Researcher: The binder covers a surface of helices, strands and connecting loops on a bacterial DUF1398 domain-containing protein. It is a 66-residue minibinder with three helices.

Target sequence: MSKAIENLAAAQKHAIANRPKVGGFPYLAEALRRAGVIRNLWFLPACQSLYLTNDGPVVSQGTPLVAGTTDVPAFDRDALISALRTDQAGQSTFPEFLAASWRAGVLRYDVDFAARTVAYYGCNGEEYVESYPAVEIEF

Starting binder: MTTVDPATATPRERRLAVAEELLRRAARGDQFAFNDLLYMAFPRMDPDHELADEIADRIQEVLDRQ

Computed backbone of the complex, before any changes:
Amino acid sequence: MSKAIENLAAAQKHAIANRPKVGGFPYLAEALRRAGVIRNLWFLPACQSLYLTNDGPVVSQGTPLVAGTTDVPAFDRDALISALRTDQAGQSTFPEFLAASWRAGVLRYDVDFAARTVAYYGCNGEEYVESYPAVEIEF
Amino acid sequence: MTTVDPATATPRERRLAVAEELLRRAARGDQFAFNDLLYMAFPRMDPDHELADEIADRIQEVLDRQ
Repeated sequence: MSKAIENLAAAQKHAIANRPKVGGFPYLAEALRRAGVIRNLWFLPACQSLYLTNDGPVVSQGTPLVAGTTDVPAFDRDALISALRTDQAGQSTFPEFLAASWRAGVLRYDVDFAARTVAYYGCNGEEYVESYPAVEIEF
Repeated sequence: MTTVDPATATPRERRLAVAEELLRRAARGDQFAFNDLLYMAFPRMDPDHELADEIADRIQEVLDRQ
């Protein structure tokens, strides 16, 4: 197992073990950033995750949303925002969110841990970007 | 009313049921299930931080047994 895979796993485990009572994604993201994780990219409909880290890349393959050849849904910004708000309200699981994002025409989304942004992309140059707040990790 | 279901699952109950299945998979070494659990333990808006904390505790129990 590569150093990058081991370091990513250790950072994730550390985040769980040392989490604040109320932390959410901004805490996980900062813990990963401090561990040297630069970006996390998700590719749809393949459901492939790429972490770019100071120790090298880590790829994880999930369950694809489609089989065979298919058209790409048109980018639908309102449907994407609806999927985001549903998930942020605790009304969906991550696989359900990935499926809804695909149906909204998202081909990729990128978490930038330095900028604290998540950018969603369609196939014709469409982009939707959200930010998350900075947090302090106290020991 | 033609249908009355007093045991309708809440959003919290549905999410916990999904988390229980993911926890079983993670215990068998499924790294993708572990990643899904992280997003449930660290939600973006954290509308139910007690649920997120419970899921994180369950993840820690899985990790401690390995």

Modeller: All the structures and binding outcomes here come from computation, not from measurement. Each trial makes one or more replacements in the template, meaning the best binder so far, and is compared with it.

Researcher: If we make R44T, do we lose affinity?

Modeller: No, predicted affinity is about the same, and the template stays. In the loop after the binder's second helix, Arg44 rests against target Phe25 and hydrogen-bonds to target Tyr120. Threonine touches target Gln88 instead, so the arginine's contacts appear dispensable.

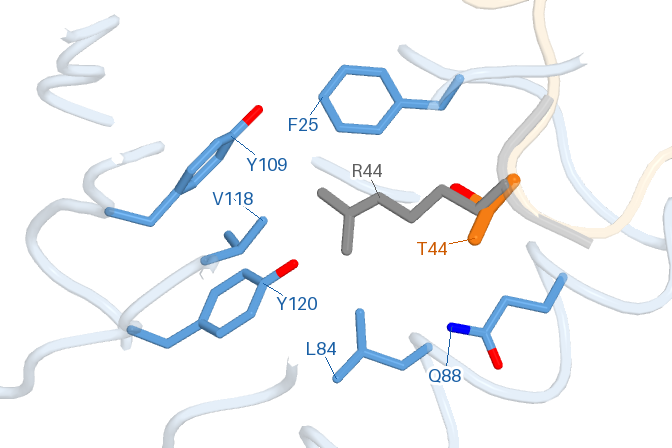
R44T, with the old side chain in gray, the new one in orange, and target residues including Phe25, Gln88 and Tyr120 in blue. Each close-up shows one of several predicted models, with close polar atoms joined by dashes; the text follows the consensus of the predictions, so the two can differ.

Researcher: Describe the binding consequence of F34K.

Modeller: Decline, and the predicted drop is large. Phe34, in the binder's second helix, lies against target Gln12. With lysine there, the binder has no reliable placement, so I can only infer that a flexible, charged chain is a poor substitute for the ring.

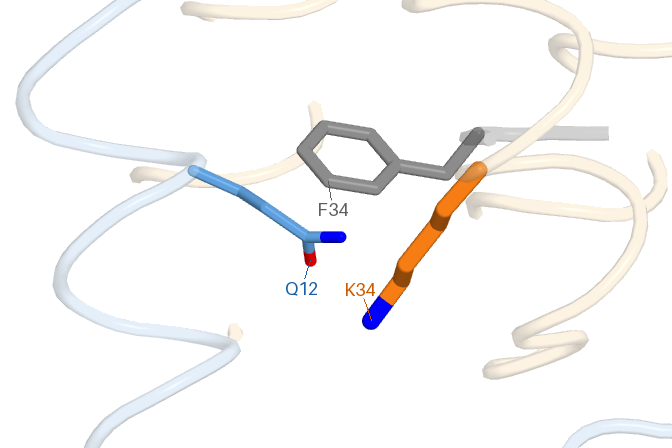
F34K beside target Gln12.

Researcher: How do F34W and D36Q together compare with the template?

Modeller: They probably outperform it, and both are carried forward. In the binder's second helix, Trp34 gives up the contact with target Gln12 without finding a steady partner. Binder Asp36 touches target Phe94 and Pro95, while glutamine keeps only Phe94. Elsewhere, binder Gln31 gains a hydrogen bond to target Gln12. A neutral amide may suit the nonpolar patch better than a carboxylate, but neither replacement can be credited alone.

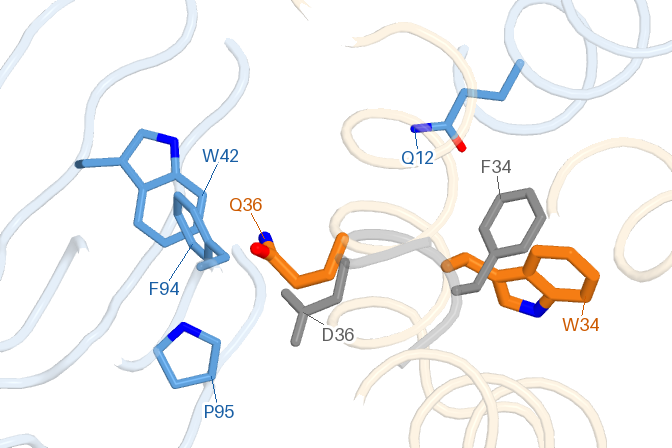
F34W and D36Q with target Gln12, Trp42, Phe94 and Pro95.

Researcher: Assuming P11L were built, would it beat the template at binding?

Modeller: Probably not; it is predicted to fall short. Proline and leucine both touch target Gln91 from the binder's first helix. However, binder Arg14 loses its hydrogen bond to that glutamine's backbone, and binder Arg15 leaves target Ser92. Proline may help position this end of the helix.

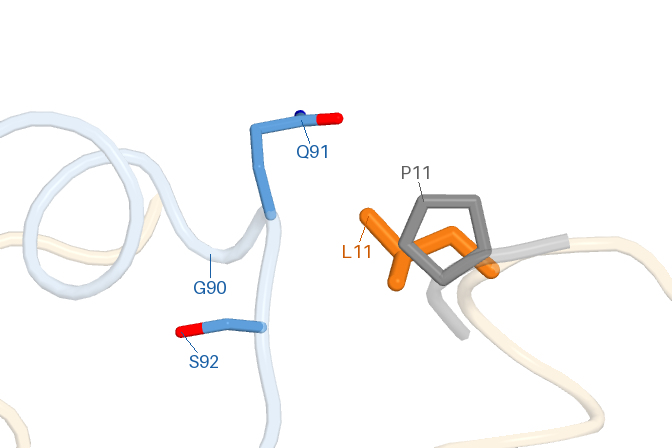
P11L with target Gly90, Gln91 and Ser92.

Researcher: Consider F32P with P43R. Does the pair raise, lower or preserve binding?

Modeller: It lowers predicted binding sharply. In the template, binder Phe32 lies across target Trp42, Cys47, Ser60, Gln61 and Gly62, and binder Pro43 shares a backbone hydrogen bond with target Phe25. The variant has no trustworthy bound arrangement. Proline might disturb the second helix, or arginine might crowd the loop, but their effects cannot be separated.

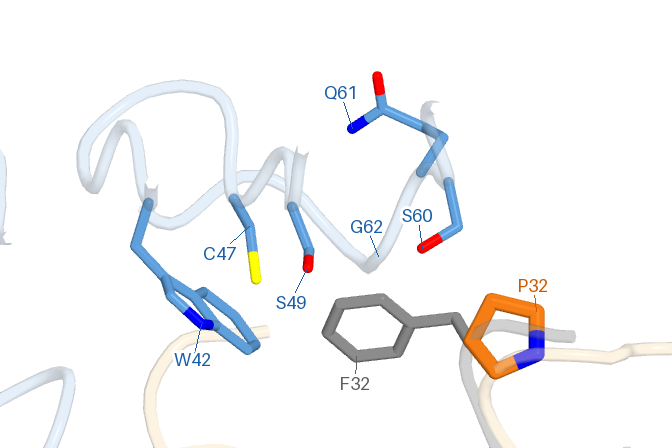
F32P, laid onto the template's pose, with target Trp42, Cys47, Ser49, Ser60, Gln61 and Gly62.

Researcher: If we make F32M, do we lose affinity?

Modeller: No, modelled affinity holds about level, so the template keeps phenylalanine. Methionine covers much the same patch, leaving target Cys47 and reaching target Gln48 and Ser49. This suggests that nonpolar bulk matters more here than an aromatic ring.

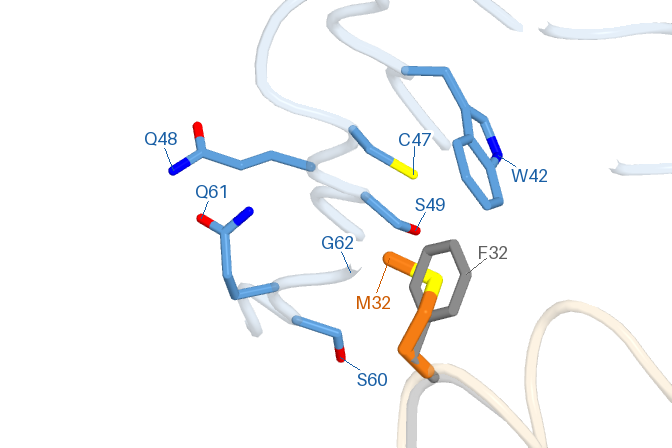
F32M among target residues including Trp42, Cys47, Gln48 and Ser49.

Researcher: What is the consequence of P43Q for binding?

Modeller: Decline, predicted to be steep. The template's proline sits where the binder's loop bonds to the backbone of target Phe25. The glutamine variant cannot be placed with confidence, so its contacts offer no explanation. Perhaps a longer, more flexible residue supports the loop's shape less well.

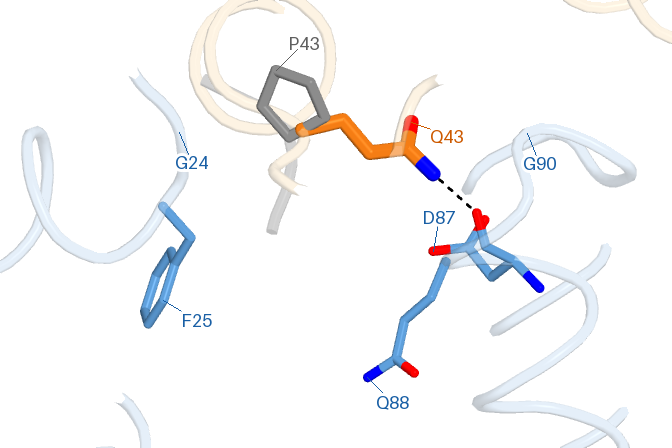
P43Q with target Gly24, Phe25, Asp87, Gln88 and Gly90.

Researcher: Evaluate Y39E against the template.

Modeller: It probably outperforms the template, and takes its place. Tyr39, in the binder's second helix, presses against target Phe25 and Leu28 and hydrogen-bonds to target Asn40 and Tyr51. Glutamate only grazes target Leu28, Asn40, Trp42 and Phe94. These lighter contacts do not explain the predicted gain.

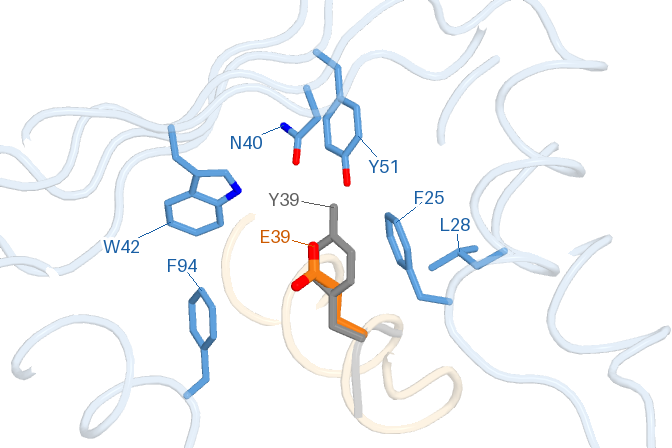
Y39E with target Phe25, Leu28, Asn40, Trp42, Tyr51 and Phe94.

Researcher: If a variant with E39I and A41E were built, would it beat the template?

Modeller: Probably not; it is expected to fall far short. Isoleucine trades the light contacts of binder Glu39 for target Gln12. Binder Ala41 hydrogen-bonds through its backbone to target Arg19, whereas glutamate there touches target Phe94 and bonds to its backbone. The whole binder shifts, and its Phe32 loses target Trp42. That displacement may be the cost, and either replacement could cause it.

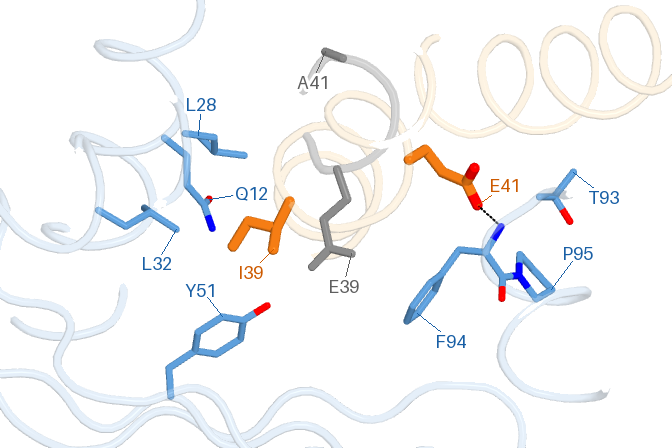
E39I and A41E among target residues including Gln12, Leu28 and Phe94.

Researcher: Consider P43V. Does it raise, lower or preserve binding?

Modeller: It roughly preserves predicted binding, and proline stays in the template. The backbone hydrogen bond to target Phe25 gives way to packing against target Asp87 and Gln88. Valine is compact and restricts the backbone, so it may stand in for proline where glutamine cannot.

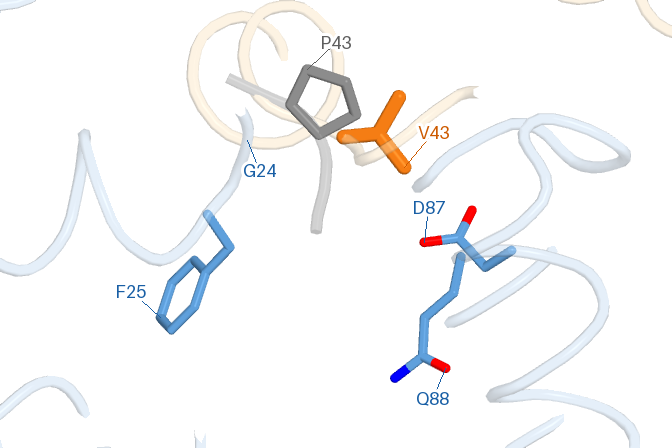
P43V with target Gly24, Phe25, Asp87 and Gln88.

Researcher: If we make E39G and F42V, do we lose affinity?

Modeller: Yes, computed affinity falls a long way, and no dependable pose emerges. Binder Glu39 makes only glancing contacts, but Phe42 in the binder's loop nestles among target Ala15, Ile16, Arg19, Gly24, Tyr27 and Leu28, with a backbone bond to target Phe25. Valine may underfill that pocket, and glycine may also loosen the helix.

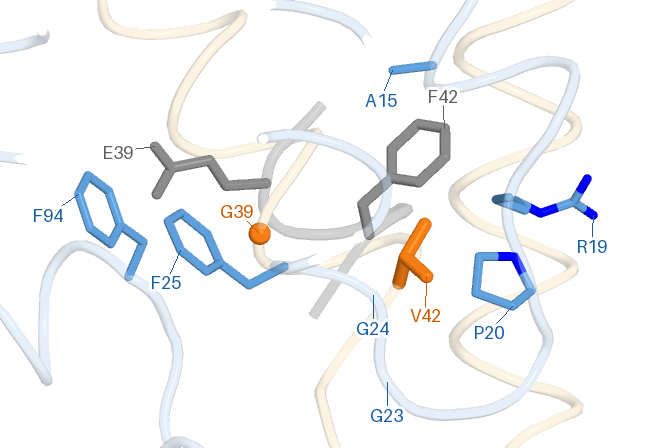
E39G and F42V among target residues including Ala15, Arg19, Phe25 and Phe94.

Researcher: Give me a verdict on the effect of H49L with D53R.

Modeller: Decline, a severe one in the prediction. In the binder's third helix, His49 just brushes target Val22, while Asp53 forms a salt bridge with target Arg19. An arginine at position 53 would put like charges together. That is a plausible cause, but the variant's placement is uncertain and H49L may contribute.

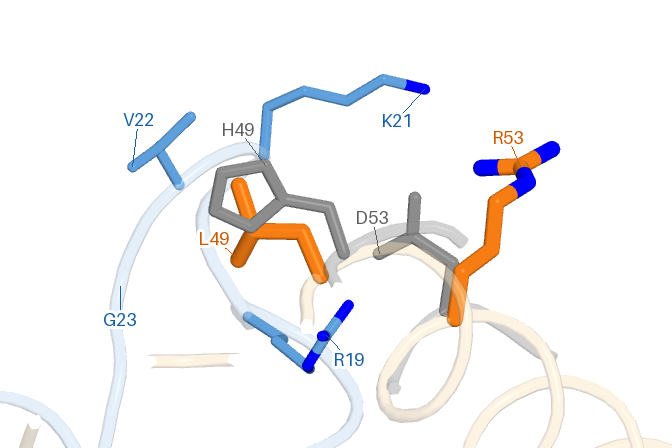
H49L and D53R, laid onto the template's pose, with target Arg19, Lys21, Val22 and Gly23.

Researcher: How does I59M measure up against the template?

Modeller: It probably outperforms it by a wide margin, and becomes the template. Both side chains reach from the third helix to target Ile16. Elsewhere, binder Val18 gains target Pro95 and binder Phe32 gains target Gln48 and Ser49, though binder Asn35 and Ala41 lose hydrogen bonds. Unbranched methionine may let the binder settle more comfortably, but the contacts hardly account for so large a gain.

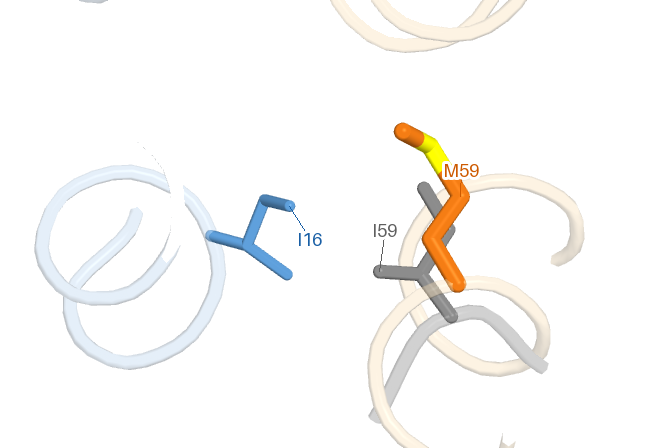
I59M beside target Ile16.

Researcher: Assuming we built W34S with Q60I, would it bind better than the template?

Modeller: Probably not; it is predicted to be far weaker. In this template, binder Trp34 hydrogen-bonds to target Gln12 and leans on target Ile16, whereas serine holds no lasting contact. In the third helix, binder Gln60 skims target Lys13, Ile16 and Ala17, and isoleucine packs against the latter two. Losing the ring would fit the F34K result, although Q60I could share the blame.

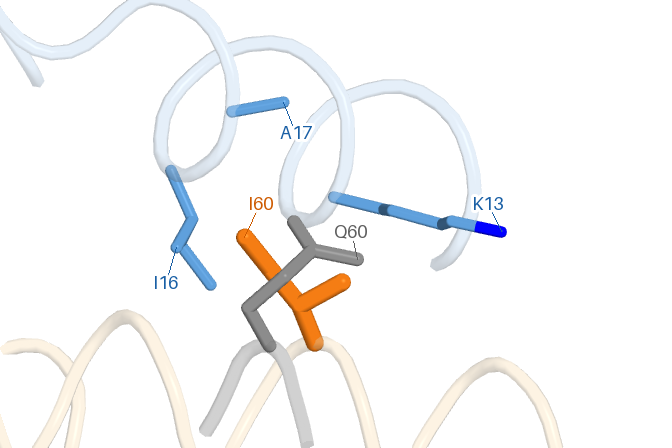
Q60I with target Lys13, Ile16 and Ala17.

Researcher: Consider P43L. Is binding raised, lowered or preserved?

Modeller: Lowered, in the prediction. The backbone bond to target Phe25 goes, and leucine only brushes that residue and target Gly24, Asp87 and Gly90. Neighbouring binder Arg44 also loses a salt bridge with target Glu130. Taken with valine and glutamine, this suggests that the position prefers a residue that is compact as well as nonpolar.

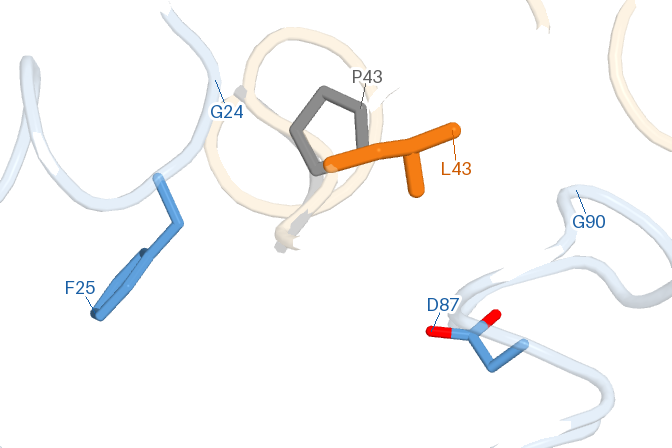
P43L with target Gly24, Phe25, Asp87 and Gly90.

Researcher: Does making N35T cost us affinity?

Modeller: Yes, predicted affinity falls. From the second helix, binder Asn35 touches target Trp42 and Ser49 and hydrogen-bonds to the serine. Threonine keeps only the tryptophan contact, which binder Gln36 now loses. Its hydroxyl may simply not reach as far as the amide does.

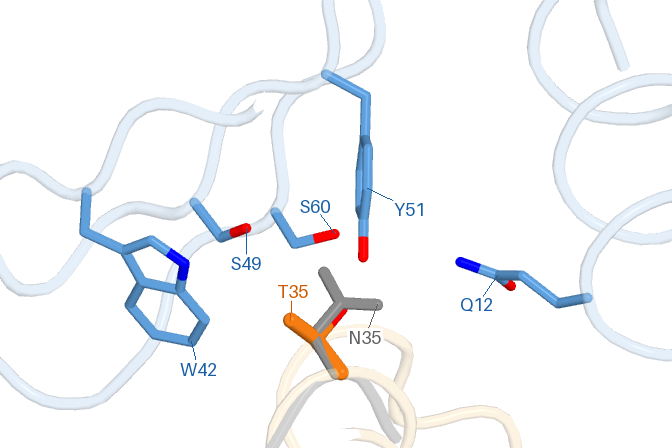
N35T with target Gln12, Trp42, Ser49, Tyr51 and Ser60.

Researcher: Sum up F32E with Q36D.

Modeller: Decline, and a large one as modelled. Glutamate leaves the broad patch around target Trp42 that binder Phe32 covers, keeping target Gly62 and hydrogen-bonding to target Thr63. Aspartate touches target Pro95 in place of target Trp42 and Phe94. Both bring negative charge near nonpolar surface, where shedding water is likely to be costly, but their separate shares are unknown.

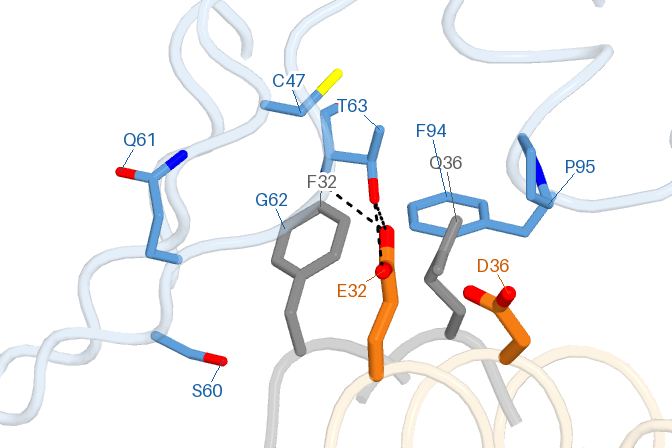
F32E and Q36D among target residues including Gly62, Thr63, Phe94 and Pro95.

Researcher: Which design ranks highest overall?

Modeller: The one carrying F34W, D36Q, Y39E and I59M. It is predicted to bind far better than the starting design, and its interface is modelled with confidence.

Its sequence: MTTVDPATATPRERRLAVAEELLRRAARGDQFAWNQLLEMAFPRMDPDHELADEIADRMQEVLDRQ

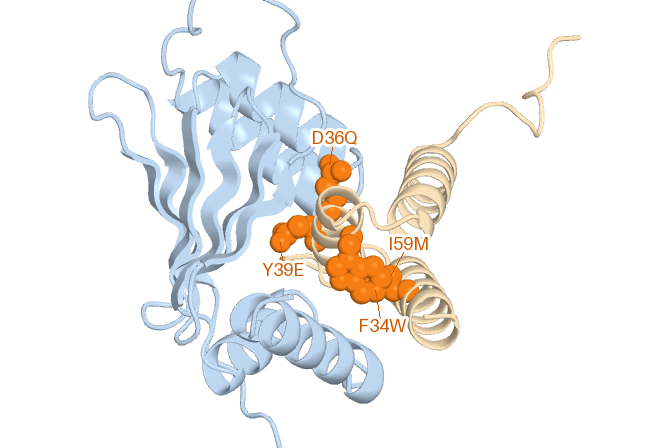
The whole final complex, with the target in pale blue, the binder in pale orange, and side chains that differ from the start as orange spheres.

Researcher: What does this target want from a binder?

Modeller: On the binder's second helix, the predictions favor a large nonpolar residue at 32, phenylalanine or methionine, over the strands around target Trp42. They favor an aromatic ring at 34, near target Gln12 and Ile16, and asparagine at 35 to reach target Ser49. Neutral glutamine at 36 appears to suit target Phe94, though that rests on paired replacements. Glutamate ranks above tyrosine at 39, for reasons the contacts leave open.

In the binder's loop, they favor keeping Phe42 in its pocket, with its backbone bonded to target Phe25, and a compact proline or valine at 43, while 44 tolerates threonine. On the third helix, they favor methionine at 59 against target Ile16 and, less certainly, an acidic residue at 53 facing target Arg19. On the first, proline at 11 is preferred to leucine beside target Gln91.

The predictions argue against lysine at binder position 34, threonine at 35, and longer side chains at 43. From paired replacements only, they also caution against proline or glutamate at 32, glutamate at 41, a smaller residue at 34 or 42, and positive charge opposite target Arg19.